User: What surface of the target does this binder cover?

Advisor: The target is the RsbT co-antagonist protein RsbR from Acidobacteriaceae. The binder, a 78-residue minibinder, lays two helices across a largely nonpolar helical face dotted with charged side chains. All structures and binding outcomes here are predictions, with no measurements behind them.

User: These are the sequences.

Target: MAKEAAPARVMESVATILEAEAESTIAEWLERVQVEPRIVGIPMEDAERSAHLPQLFRDLVSRLRYPLPLGTHALVSRAASEHGEIRQRQGYSAAMLVEESRMLQVSIFQTLQNNLNKVDFSLLLVGVMAIADEVDSQLAQAMTRFVAVSSHHPTDAEGLRIGPAAEGRA

Starting binder: SKDEEEFILELVKNYKSKIKEKFKELFKLFKDLKNGKDGKDSKKFRELFKKIIEAMEKARKEMIEELEELEKEAKEKK

Each round makes replacements in the incumbent, the best binder so far. Does F30H/L67V change its hold on the target?

Advisor: Yes, the predicted hold weakens. Binder His30 keeps phenylalanine's contact with target Leu125 and adds a hydrogen bond to the Ser122 backbone. The shorter Val67 no longer reaches target Val98, and binder Tyr15 loses its hydrogen bond to target Asp136. Either replacement could be responsible.

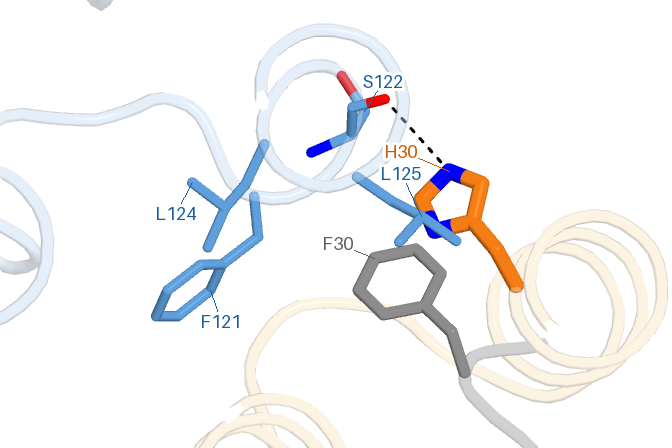
F30H near target Ser122 and Leu125, with the old side chain gray, the new one orange and target residues blue. Dashes in these pictures mark polar contacts in a single prediction; the text follows the consensus of the predictions, so the two can differ.

User: Explain what Y15H/E57D does to binding.

Advisor: It greatly enhances predicted binding and becomes the incumbent. Binder His15 hydrogen-bonds to target Asp136, as tyrosine does, while Asp57 preserves the salt bridge to target Arg102. Binder Phe49 also gains contact with target Leu116 and Leu124. Shorter side chains may let the helices settle better, but neither replacement can be credited separately.

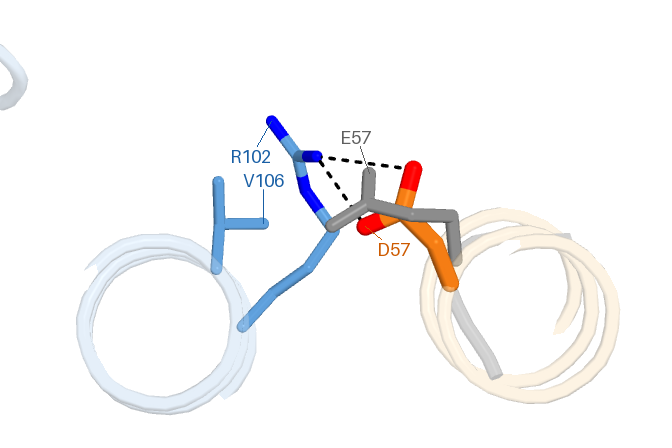
E57D beside target Arg102 and Val106.

User: How does V12E/I53Y compare with the incumbent?

Advisor: Its predicted affinity falls far short. Binder Val12 rests against target Ala140 and Met143, whereas glutamate loses Met143 and brings a negative charge near Asp136. Binder His15 also loses its bond to that aspartate. Tyr53 keeps isoleucine's contact with target Phe109, so repulsion is the likelier cause, though unproven.

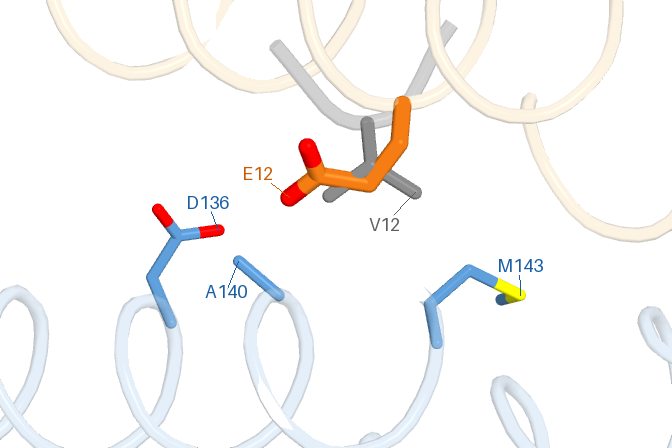
V12E among target Asp136, Ala140 and Met143.

User: With E5Q/I64V, does the binder hold on differently?

Advisor: Yes, it is predicted to lose some grip. Binder Gln5 still touches target Val147 but lacks glutamate's hydrogen bond to Ser151. Val64 meets target Val98 and Glu99 just as isoleucine does, which makes the missing bond the more visible suspect.

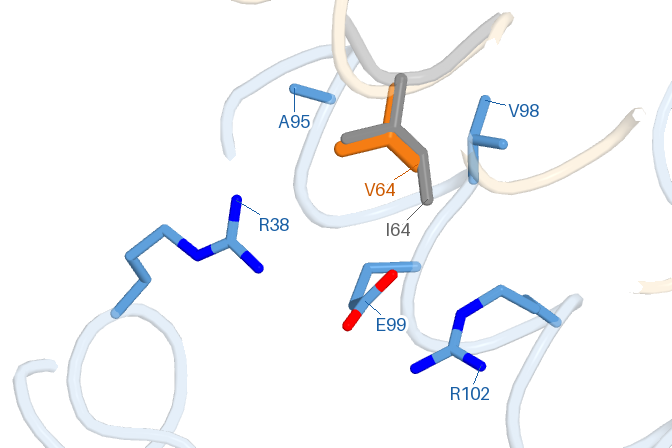
I64V near target Val98 and Glu99.

User: What does S1G/A74Q do?

Advisor: It leaves predicted binding essentially unchanged. Both positions lie near the binder's ends, and neither makes lasting contact with the target before or after.

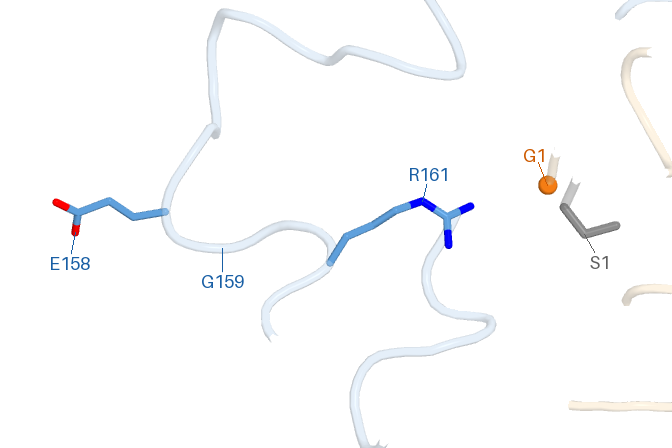
S1G with target Glu158, Gly159 and Arg161.

User: How does F49W/M63I measure up?

Advisor: It falls short of the incumbent in the predictions. Binder Trp49 trades contact with target Leu116 for Leu112 and adds a hydrogen bond to Gln113, while Ile63 retains methionine's contact with target Val98. Binder Ile8 slips off target Val147. The bulkier ring may shift the binder, but the branched isoleucine could also matter.

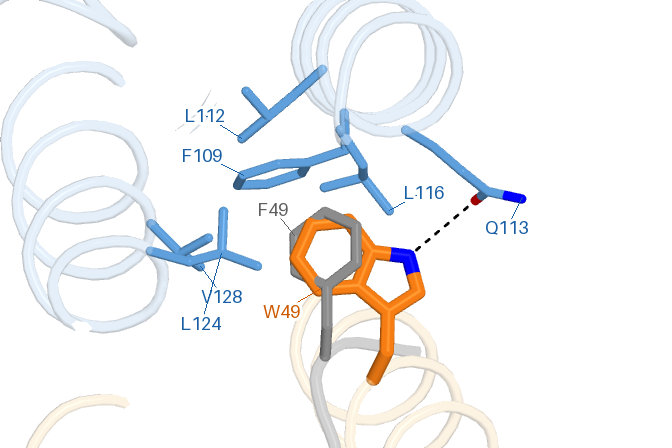
F49W among target Leu112, Gln113, Leu116, Leu124 and Val128.

User: Does M63L change the hold?

Advisor: Not really; the predicted hold stays about the same. Leucine supplies similar nonpolar bulk against target Val98. Binder Glu71 loses a hydrogen bond to target Ser93 at no evident cost, and the incumbent keeps Met63.

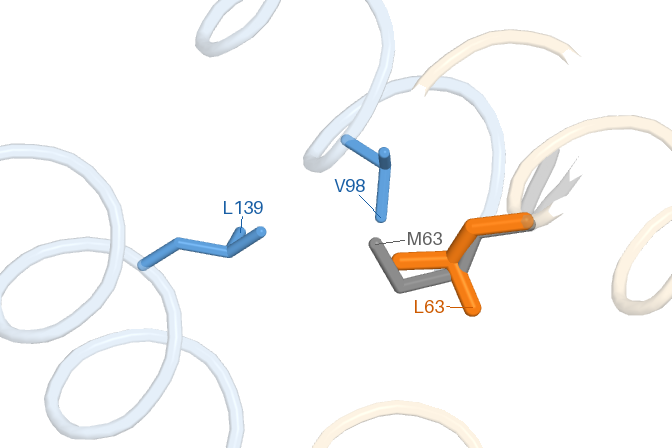
M63L beside target Val98 and Leu139.

User: Explain the effect of E5I.

Advisor: It impairs predicted binding. Binder Ile5 still lies against target Val147, but its side chain cannot hydrogen-bond to Ser151. As this replacement comes alone, it suggests that nonpolar contact is not enough here.

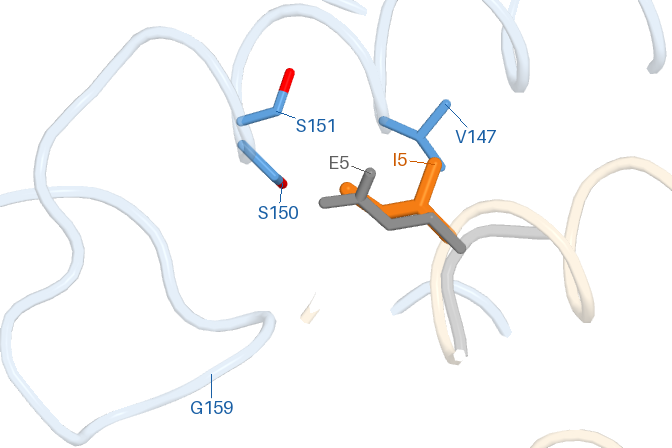
E5I near target Val147 and Ser151.

User: Where does E4A/K34R/M56F stand against the incumbent?

Advisor: Below it in predicted affinity. Binder Ala4 removes a like-charge pairing with target Glu158, and Phe56 adds target Ala132 to methionine's contact with Phe109. Arg34, however, gives up lysine's contact with target Ser122. These mixed changes do not identify a cause.

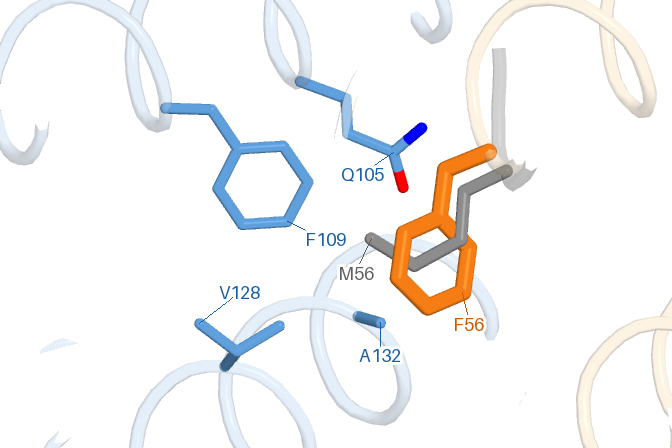
M56F near target Phe109 and Ala132.

User: Does the binder hold on any differently with E5N?

Advisor: Yes, it is predicted to hold better, and this becomes the incumbent. Binder Asn5 keeps both the contact with target Val147 and the hydrogen bond to Ser151. A short, neutral amide may make that bond more comfortably than glutamate, although the contacts alone do not explain the gain.

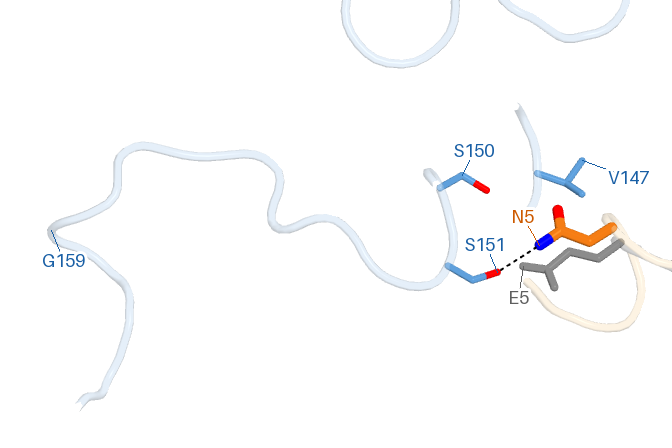
E5N near target Val147 and Ser151.

User: What does K16I/F45L do to binding?

Advisor: It impairs binding in the model. Binder Lys16 only grazes target Asp136, Ser137 and Ala140, whereas isoleucine sits against Asp136, and binder His15 loses its bond there. Leu45 keeps the ring's contact with target Phe121. Crowding a carboxylate with a nonpolar group is a plausible cost.

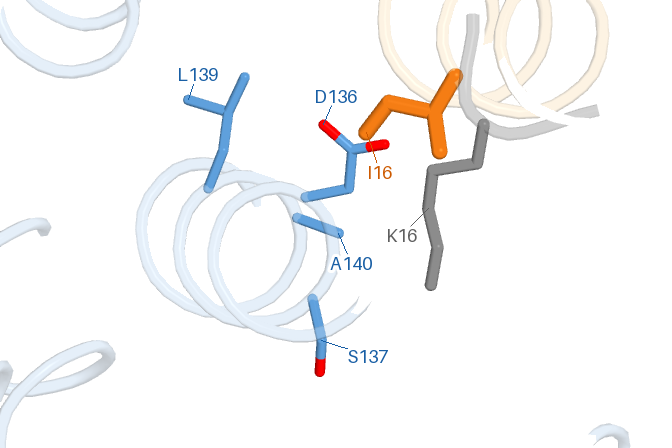
K16I beside target Asp136, Ser137 and Ala140.

User: How does L26M/F27L compare?

Advisor: It closely matches the incumbent's predicted affinity and is not kept. Binder position 26 just brushes target Leu125 either way, while position 27 switches from Leu125 to Met129, one nonpolar partner for another. Binder Asn5 loses its bond to target Ser151, so that loss is not always costly.

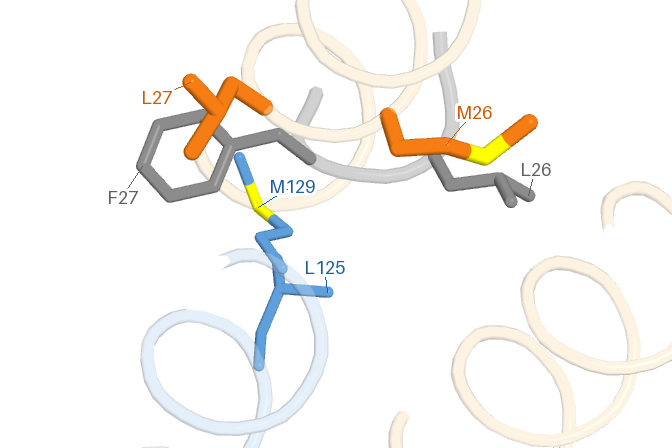
F27L and L26M near target Leu125 and Met129.

User: Does N5L/K34N alter the hold?

Advisor: Yes, the predicted hold is far weaker. Binder Leu5 touches target Val147 and Ser151 but offers no side-chain hydrogen bond, and binder His15 loses its bond to target Asp136. Position 34 merely shifts its glancing contact from target Ser122 to Phe121. The leucine seems the likelier cause, echoing E5I.

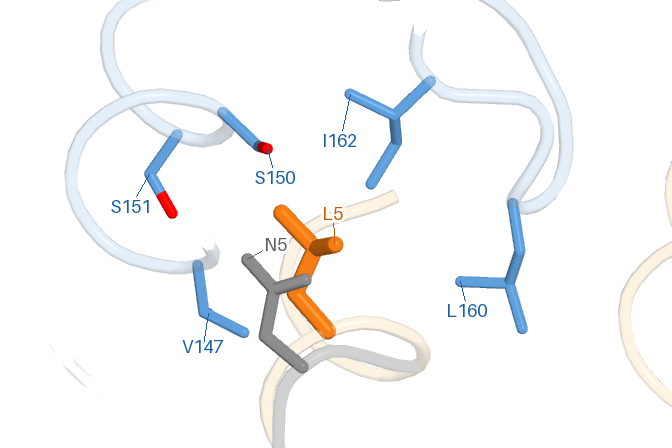
N5L near target Val147 and Ser151.

User: Explain what F45V does.

Advisor: It leaves predicted binding about the same, so the incumbent keeps Phe45. Valine still reaches target Phe121, suggesting that this contact needs no aromatic ring. That also points toward K16I in the earlier K16I/F45L round.

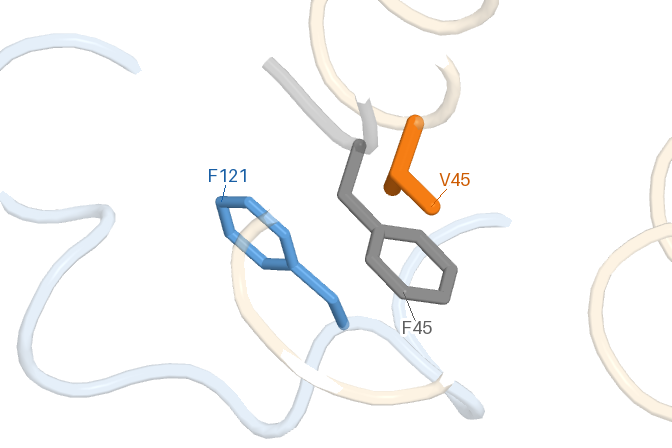
F45V beside target Phe121.

User: How does F30N/R46L/L67V fare against the incumbent?

Advisor: It falls short in predicted affinity. Binder Asn30 keeps target Leu125 but loses Ser122. Leu46 only skims target Leu116, whereas arginine lies against both Leu116 and Phe121. Val67 again misses target Val98, and the bonds from binder Asn5 and His15 disappear. Both rounds with L67V also make position 30 polar, so the effects cannot be separated.

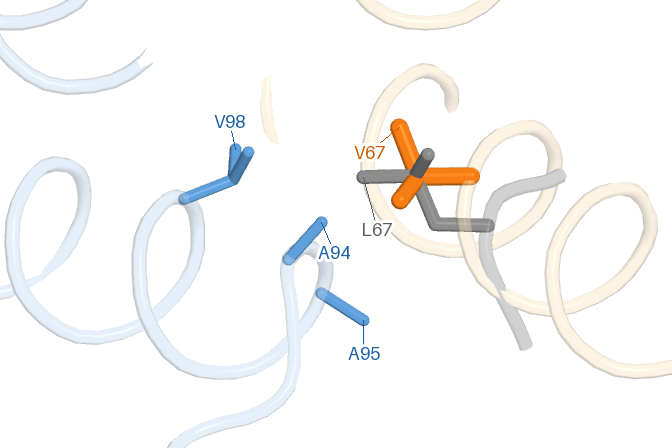
L67V near target Ala94, Ala95 and Val98.

User: Does L26M/R60I make a difference to the hold?

Advisor: Not really; the prediction is much the same, and the incumbent stays. Binder Met26 remains marginal at target Leu125. Ile60 keeps contact with target Arg102 but gives up arginine's hydrogen bond to Ser101 and salt bridge to Asp136. Those links may be offset by the cost of burying a charge near Arg102.

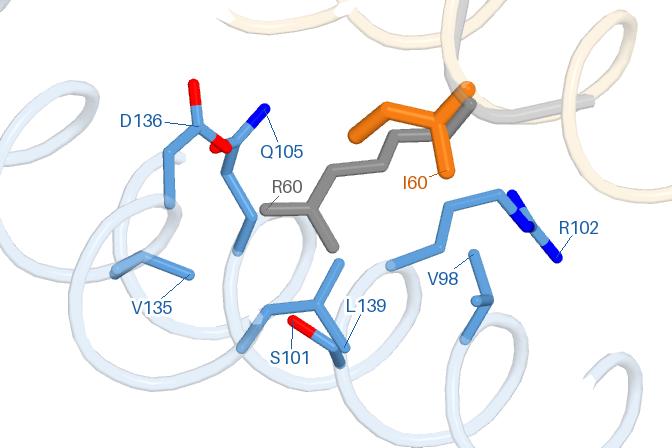
R60I among target Ser101, Arg102 and Asp136.

User: What does F49A/R60F/M63L do to binding?

Advisor: It enhances predicted binding and becomes the incumbent. Binder Phe60 exchanges arginine's polar links for a broad fit against target Val98, Arg102, Gln105, Val135 and Leu139. Ala49 keeps target Leu124 but releases Gln113, Leu116 and Val128, while Leu63 stays on target Val98. The ring plausibly fills space that isoleucine cannot. M63L alone is neutral, but the contributions of F49A and R60F remain unseparated.

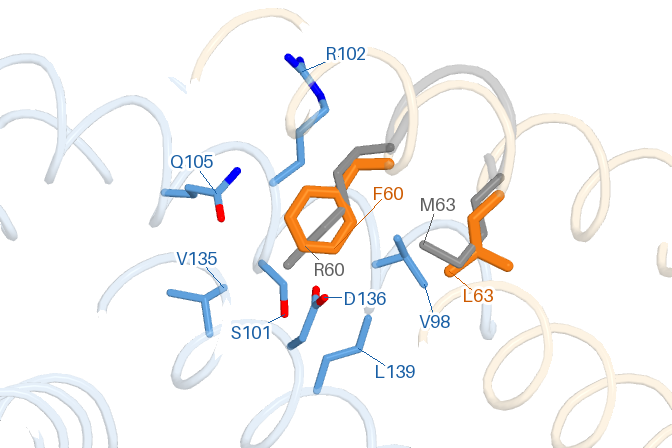
R60F and M63L among target Val98, Arg102, Gln105, Val135 and Leu139.

User: Which design comes out best overall?

Advisor: This last incumbent, carrying E5N/Y15H/F49A/E57D/R60F/M63L. Its interface is confidently modelled, and it is predicted to bind far better than the starting binder.

Final binder: SKDENEFILELVKNHKSKIKEKFKELFKLFKDLKNGKDGKDSKKFRELAKKIIEAMDKAFKELIEELEELEKEAKEKK

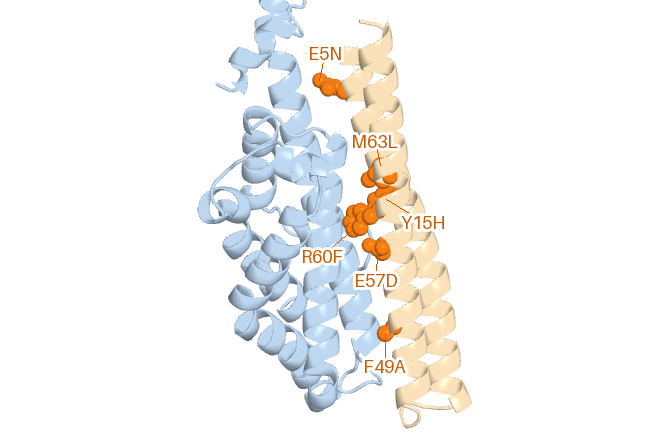
The final complex, with the target pale blue, the binder pale orange and side chains that differ from the start as orange spheres.

User: What does this target want from a binder?

Advisor: The predictions favor a nonpolar core with well-placed polar partners. On the binder's first helix, Ile8, Leu9 and Val12 cover the target patch of Ala140, Met143 and Val147, while Phe23 and Phe30 reach Met129 and Leu125. On the second, Ile53 meets target Phe109, and Phe60, Leu63, Ile64 and Leu67 surround target Val98. The best design pairs an aromatic ring at binder position 60 with a small side chain at 49, while positions 45 and 63 tolerate some nonpolar alternatives.

The favored polar partners are binder Asn5 for target Ser151, His15 for target Asp136 and Asp57 for target Arg102, with binder Glu68 and Glu71 pairing with target Arg38.

The clearest thing to avoid is a nonpolar side chain at binder position 5. With less certainty, since these replacements come in combinations, the predictions also disfavor an acid at 12, isoleucine at 16, tryptophan at 49, and a polar residue at 30 together with a shorter one at 67.